The target was an acyl carrier protein from Pseudomonadota, with the sequence: MSDTPIRDTVLRALGEAVPDADVGHLDPDRRLRDQLDYFDSIDFLNFVEGLHKAFNLDIPERDYPQLATLAGCIDYLQTRLAAR

The starting binder was a nanobody of 117 residues: QVQLQESGGGLVQPGGSLRLSCAASGSISGIHLMGWYRQAPGKQREPVAISFLERPNKYAEPVKGRFTISRDNAQNKVYLQMNSLKPEDTAVYYCWLFDLDTLEESWGQGTQVTVSS

Backbone model:
């Protein structure tokens, strides 16, 4: 199953938050931190803000653990977008 | 590898107060969130209060005005002041930490809070 528009938007937001990141080879089930060089707390917060802007969604902090992997991001956003 | 240790639970009458404490130790490598969840018998674990460094703390609707979360960043501790306790507050309360660097979630072992006449 592919959610190519959501996935592509997530990867763009990630690349904007971590400009030197190679976002083309992410394992969707591994934590983003474990696959990216130099992905710190500020980068994660910038990434979440990028998702907020790109999808026009408030992402409450209690949901942040769901955003730890690419697959988690896609699943979370699918659910949130379907509910509006 | 963060260890979370809760304390302060116990038995209290309706209308009473308790203060929970949680100390975090181990490798905390960045900005992190801390908070409290609870799980009542037969129910799913639910968020109660989450402390943020630069934004207003967040509270579940049933506890607003009665519970106050606070944080000691120098000692990596978080507290939950619970006032005007009701029987429906009876639950195991868990300390929660999310490390924004490692993207790892950590949980304490829980402390029982029982509100009963």
């Amino acid at each position: 199953m592919s959610d190519t528009p959501i996935r592509d938007t997530v990867l763009r937001a990630l690349g904007e938050a971590v400009p030197d990141a190679d976002v083309g080879h992410l394992d969707p089930d591994r934590r983003l931190r474990d696959q990216l060089d130099y992905f710190d707390s500020i980068d994660f917060l910038n990434f979440v803000e990028g998702l907020h802007k790109a999808f026009n969604l408030d992402i409450p902090e209690r949901d942040y653990p769901q955003l730890a992997t690419l697959a988690g991001c896609i699943d979370y956003l699918q659910t949130r977008l379907a509910a509006r | 590898q963060v260890q979370l240790q809760e304390s302060g639970g116990g038995l209290v009458q309706p209308g009473g107060s308790l203060r929970l404490s949680c100390a975090a130790s181990g490798s905390i490598s960045g900005i992190h969130l801390m908070g409290w969840y609870r799980q009542a018998p037969g129910k799913q674990r639910e968020p109660v209060a989450i402390s943020f460094l630069e934004r207003p703390n967040k509270y579940a609707e049933p506890v607003k005005g009665r519970f106050t979360i606070s944080r000691d960043n120098a000692q990596n501790k978080v507290y939950l002041q619970m006032n005007s306790l009701k029987p429906e507050d009876t639950a195991v309360y868990y300390c929660w930490l999310f490390d924004l660097d490692t993207l790892e979630e950590s949980w304490g072992q829980g402390t029982q809070v029982t509100v009963s006449s």

Residues are numbered sequentially along each chain, with no antibody numbering scheme, and belong to the binder unless assigned to the target. The site combined a nonpolar patch, made of target F39, F44, L45, Y64, P65 and A68, with polar residues that included target R31, R33, D40, S41, E61 and R62. In the starting complex, CDR3 covered the patch and reached target R31 and R33, CDR2 faced target E61 and R62, and CDR1 touched target S41, E61 and Y64. All structures and outcomes were computed, and none was confirmed by experiment. Each candidate was made from, and compared with, the best design up to that point, called the parent sequence.

The first candidate combined I50->Y in CDR2 with T102->S and E104->Y in CDR3. I50 had rested against target R62, T102 had grazed target R31 and R33, and E104 had formed a salt bridge with target R31. This variant was predicted to be a stronger binder than the parent sequence, and all three changes were kept. The new residues had the same partners, although Y104 lay against target R31 without the charge pair. Elsewhere, F52 gained contact with target R62 and L53 with target E61, while R55 and K58 lost their salt bridges to that glutamate. A resettling of CDR2 may have helped, but no single change could be credited.

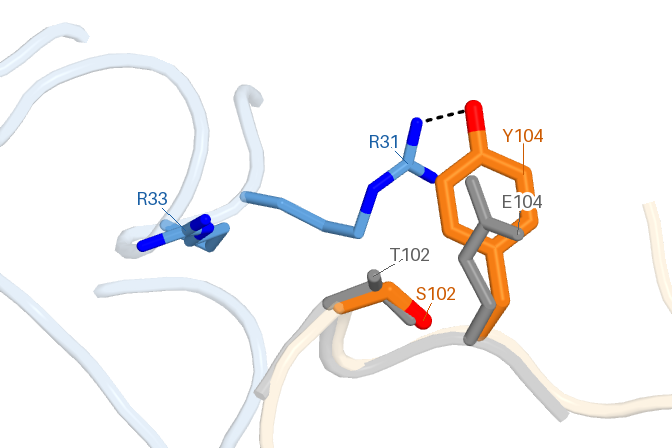
E104->Y and T102->S are shown near target R31 and R33, with old side chains in gray, new ones in orange and target residues in blue. Only one of the repeated predictions is pictured each time, with dashes for its possible hydrogen bonds; the text counts only contacts that most of the models share.

The next candidate carried W96->F, D101->Y and E105->K, all in CDR3. E105 and, more lightly, W96 had touched target P65, while D101 had a salt bridge to target R33, a contact with target D40 and a backbone hydrogen bond to target S41. In simulations of the complex, the variant bound far less favorably than the parent sequence and was discarded. It could not be placed reliably on the target. Losing two acidic groups near the target's arginines may have contributed, as may the smaller ring at position 96.

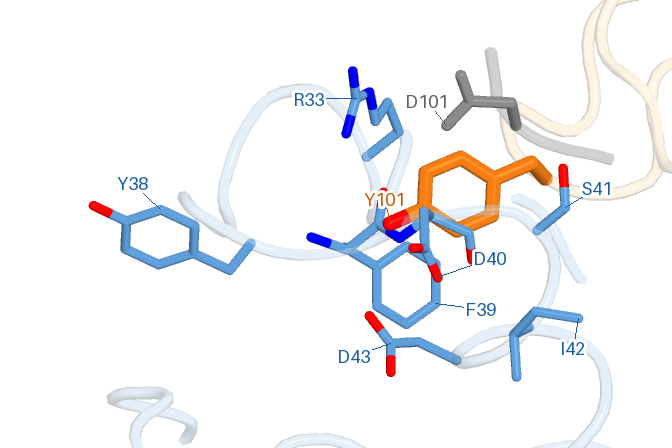
D101->Y is shown among target residues including R33, F39, D40 and S41.

L100->W altered a CDR3 leucine that had nestled among target S41, F44, L45 and Y64. Predicted binding was sharply down, and the leucine stayed. No dependable arrangement of the complex emerged. Since tryptophan is also hydrophobic, the likely difficulty was its bulk in a space that fitted leucine.

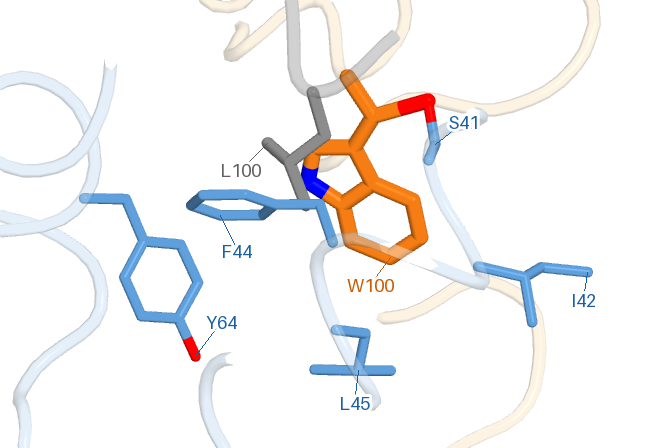
L100->W is shown with target S41, F44, L45 and Y64.

R55->Q replaced a CDR2 arginine that, in the parent sequence, formed a salt bridge with target D58. With this change the predicted affinity rose, and it was carried forward. Q55 lay against target E61, and the neighboring E54 gained a backbone hydrogen bond to the same residue. The shorter, neutral side chain may have let the loop settle closer to that glutamate, outweighing the lost charge pair.

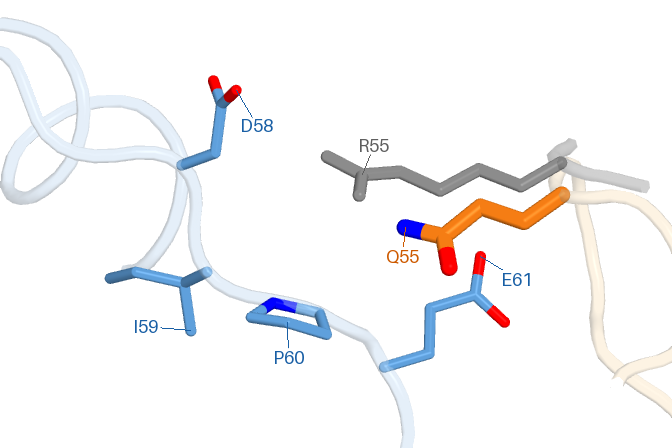
R55->Q is shown beside target D58, I59, P60 and E61.

S102->Y enlarged a CDR3 residue that had made a backbone hydrogen bond to target R31. Modelled binding remained comparable, so serine was retained. Tyrosine preserved the hydrogen bond and added contact with target R33. A bond made through the backbone can survive a change of side chain, which may explain the tolerance, and the extra contact apparently counted for little.

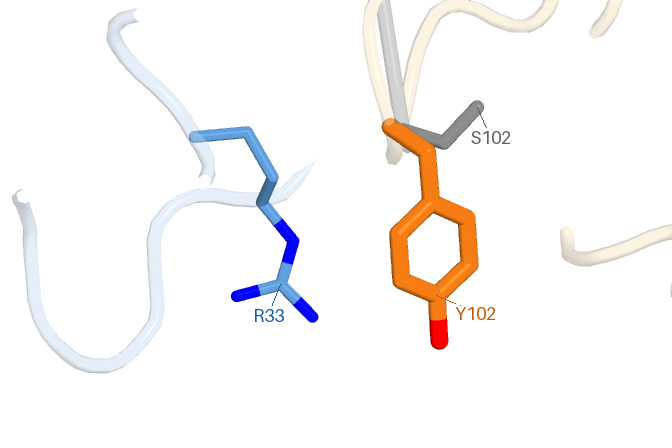
S102->Y is shown next to target R33.

L33->M changed a CDR1 residue that had leaned on target E61. In terms of computed binding it was neither a gain nor a loss, and the parent sequence stood. Methionine touched both target E61 and Y64, but the two similarly sized nonpolar side chains seemed to serve equally well.

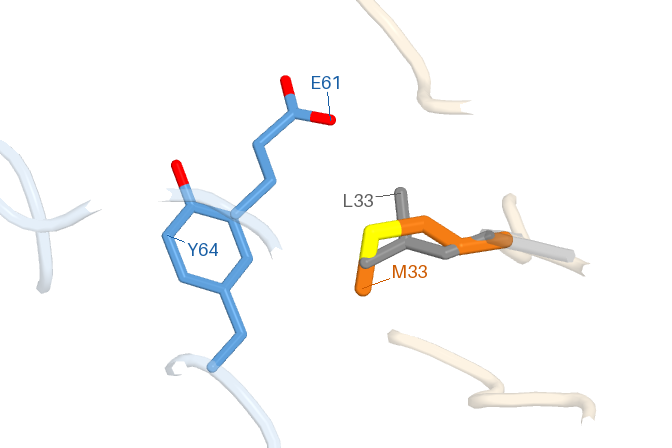
L33->M is shown with target E61 and Y64.

L53->S removed a CDR2 leucine that had both pressed against target E61 and made a backbone hydrogen bond to it. The variant was predicted to be a much stronger binder and became the parent sequence. S53 itself had no lasting contact with the target. Instead, Y50 gained a hydrogen bond to target E61, L33 reached target Y64, and framework P47 met target R62. Meanwhile, F52 left target R62, and E54 and Q55 loosened their hold on target E61. The benefit was probably indirect, with a small polar residue allowing the surrounding surface to seat differently.

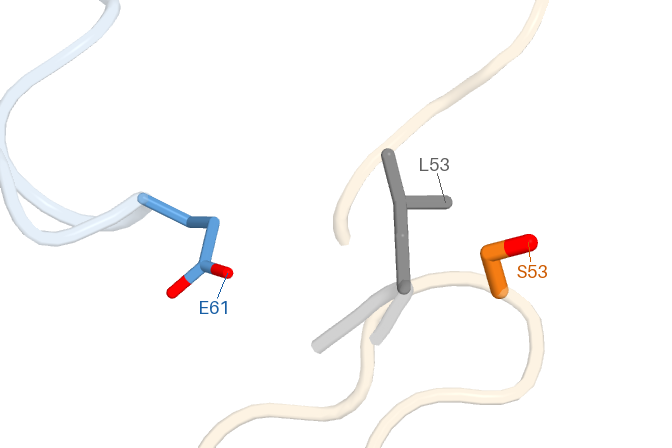
L53->S is shown near target E61.

W96->V shrank the CDR3 tryptophan that had lain against target P65. The simulated complex was far less favorable than that of the parent sequence, and the change was dropped. The binder's position was too uncertain for contacts to be read. Aromatic faces associate well with proline rings, and valine probably lacked the reach and flat surface to substitute.

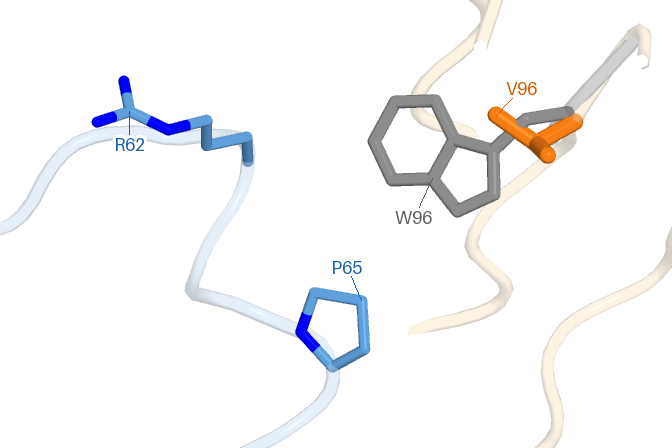
W96->V is shown with target R62 and P65.

Another candidate combined F98->L, Y104->E and E105->D in CDR3. F98 had contacted target F44, Y64 and P65, Y104 had rested on target R31 and hydrogen-bonded to it, and E105 had touched target P65. The prediction put binding far down, and none of the changes was kept. With three changes and no trustworthy model of the complex, this candidate alone could not locate the cause.

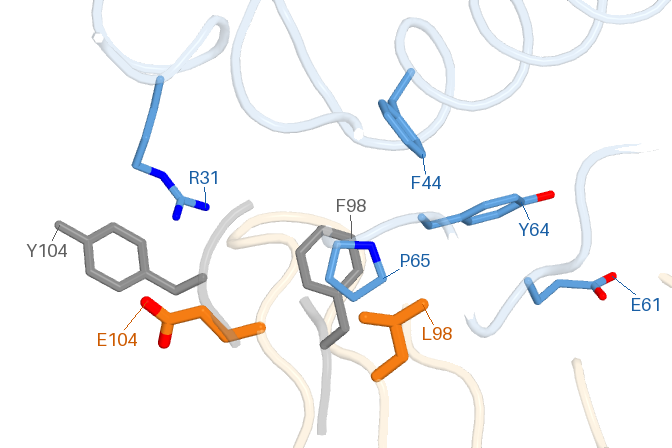
F98->L and Y104->E are shown with target R31, F44, Y64 and P65.

F98->L was then made alone, removing the ring that met target F44, Y64 and P65. The expected affinity fell steeply, and phenylalanine was retained. Again the complex had no well-defined geometry. This change was thus sufficient for a large loss without the other two, suggesting that a smaller aliphatic group could not span the three target rings.

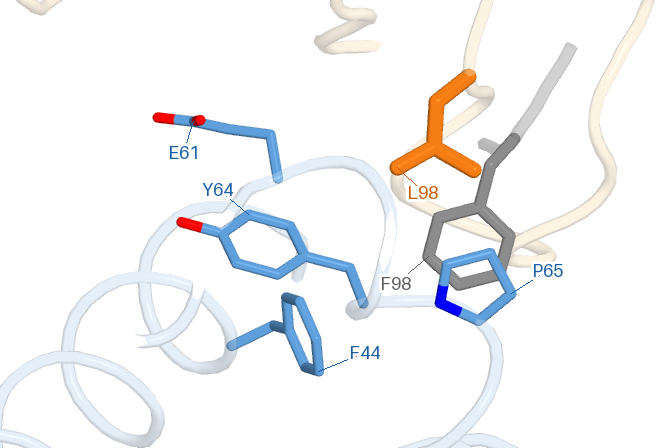
F98->L is shown with target F44, E61, Y64 and P65.

F52->N put a polar amide in place of a CDR2 ring that had covered target L45 and E61. Predicted binding deteriorated, and the candidate was set aside. N52 formed a hydrogen bond to target E61, but that glutamate lost its hydrogen bond from Y50 and a salt bridge that K58 had regained by this stage. L33 also parted from target Y64. One new polar bond apparently did not repay the lost nonpolar contact and the disturbance around it.

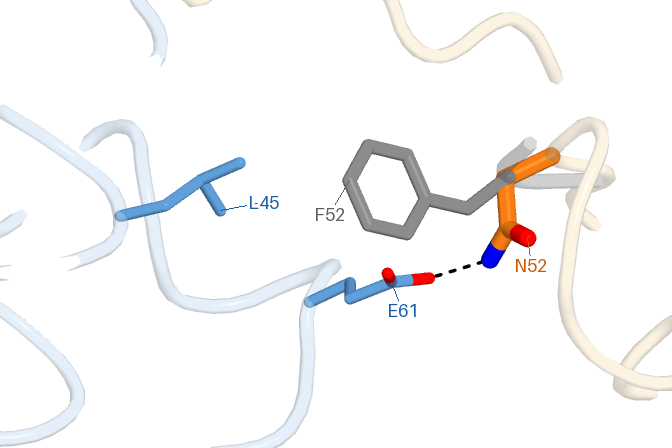
F52->N is shown beside target L45 and E61.

Q55->H in CDR2 was tried together with F98->I and L103->I in CDR3. Q55 had only brushed target E61, F98 had sat against target F44, Y64 and P65, and L103 had lain among target R33, F39, F44 and A68. In computed binding this was a long step backward, and the parent sequence stood. No reliable contacts could be assigned. Loss of the ring at position 98 was a plausible cause, given the leucine result, but its share was not isolated.

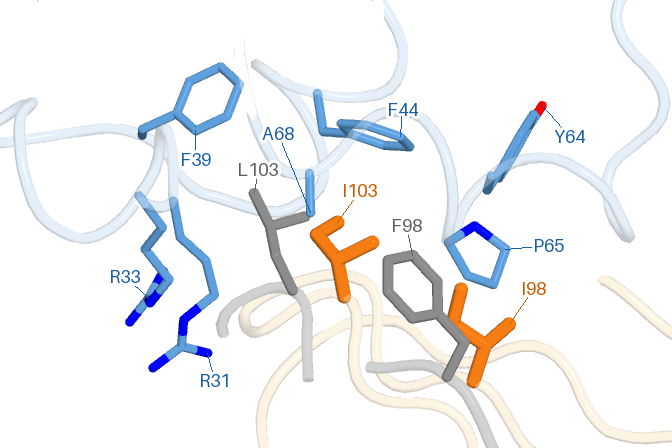
L103->I and F98->I are shown with target R33, F39, F44, Y64, P65 and A68.

I31->M, Y50->L and Y104->L together altered all three loops. I31 had touched target S41, Y50 had contacted target E61 and R62, and Y104 had contacted target R31, with each tyrosine making a hydrogen bond. The variant was predicted to bind about as well as the parent sequence and was not adopted. M31 extended to target L45 and L104 stayed against target R31, whereas L50 only skimmed target E61 and F52 lost contact with it. Either the two vanished hydrogen bonds mattered little, or the added reach of methionine offset their loss.

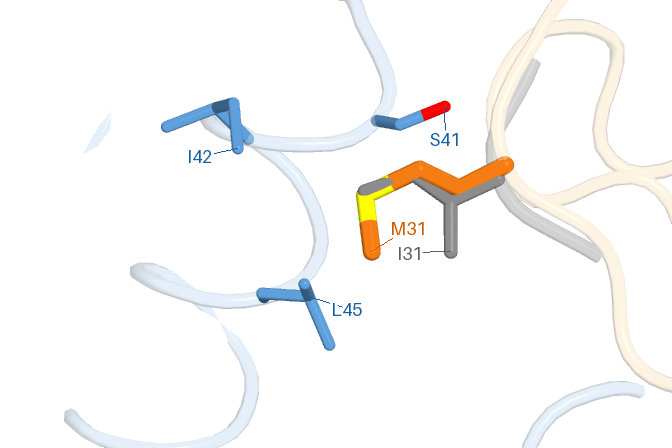
I31->M is shown near target S41, I42 and L45.

E54->S changed a CDR2 glutamate that had no persistent contact with the target in the parent sequence. In simulation the variant bound far less favorably, so glutamate remained. Serine made no stable contact either, but L33 lost target Y64, P47 lost target R62, and Y50 lost its hydrogen bond to target E61. These were the interactions that had appeared with L53->S. E54 may have supported that arrangement through loop shape or charge, although its own contacts offered no explanation.

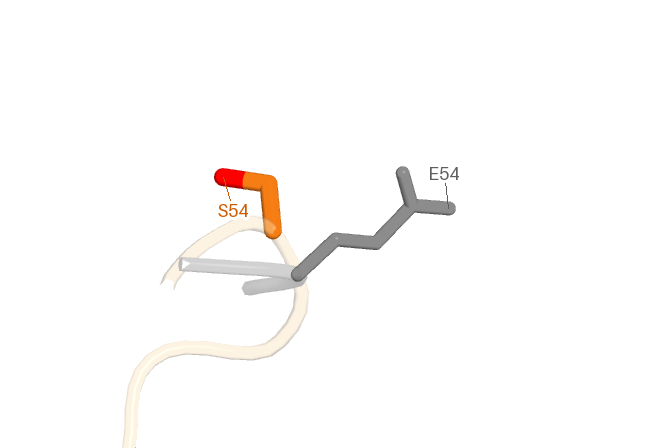
E54->S is shown with no target residue close enough to be drawn.

L33->N in CDR1 was combined with F98->W and D101->H in CDR3. L33 had met target E61 and Y64, F98 had met target F44, Y64 and P65, and D101 had only glancing contact with target R33, F39, D40 and S41. Binding was computed to be sharply down, and the changes were discarded. The model gave no settled placement. Crowding by tryptophan or added polarity beside target Y64 could have been responsible, as could the lost charge.

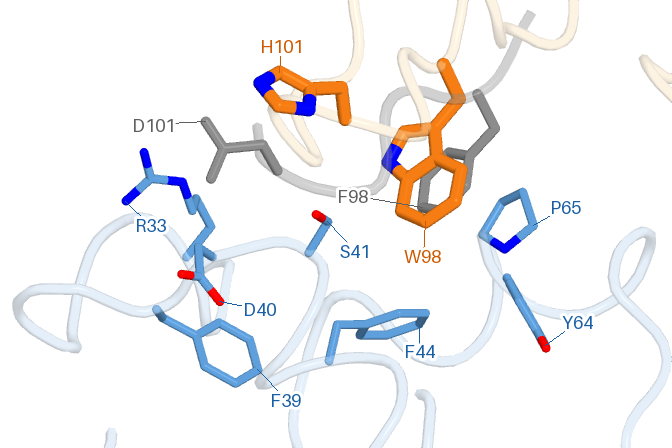
F98->W and D101->H are shown with target R33, D40, S41, F44, Y64 and P65.

L103->I was tested by itself, at the leucine lodged among target R33, F39, F44 and A68. The predicted affinity fell greatly, and leucine was kept. The bound geometry was again uncertain. Because the two residues are isomers, shape was the likely issue, with branching nearer the backbone either spoiling the fit or distorting CDR3.

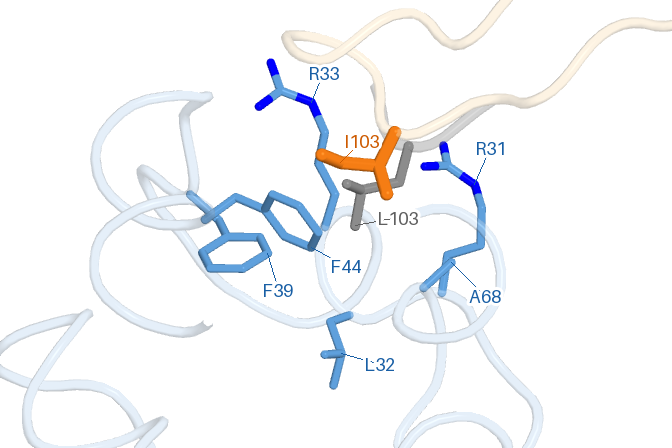
L103->I is shown among target residues including R33, F39, F44 and A68.

The best design overall carried I50->Y, L53->S, R55->Q, T102->S and E104->Y. It had a confidently modelled interface and was predicted to bind far better than the starting nanobody. Its sequence was: QVQLQESGGGLVQPGGSLRLSCAASGSISGIHLMGWYRQAPGKQREPVAYSFSEQPNKYAEPVKGRFTISRDNAQNKVYLQMNSLKPEDTAVYYCWLFDLDSLYESWGQGTQVTVSS

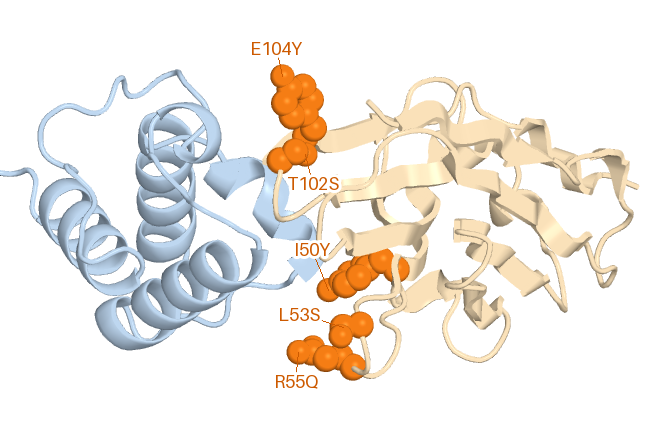
The whole final complex is shown with the target in pale blue, the binder in pale orange and the side chains that differ from the start as orange spheres.

Taken together, the predictions favored a closely fitted hydrophobic CDR3: tryptophan at 96 against target P65, phenylalanine at 98 across target F44, Y64 and P65, and leucines at 100 and 103 sharing target F44. Every single change tried at these positions brought a large predicted loss despite remaining nonpolar, so shrinking 96 or 98, enlarging 100 and moving the branch at 103 were all changes to avoid.

Around target E61 and R62, the predictions favored phenylalanine over asparagine at 52, a small polar serine at 53 and neutral glutamine at 55. They also favored keeping glutamate at 54, even though it lacked a steady partner. Positions 33 and 102 tolerated methionine and tyrosine respectively, and positions 31, 50 and 104 accepted nonpolar replacements made together. Added contacts or hydrogen bonds were a poor guide by themselves, and the gains that could be traced to single changes came from adjusting CDR2 while the nonpolar residues of CDR3 stayed intact.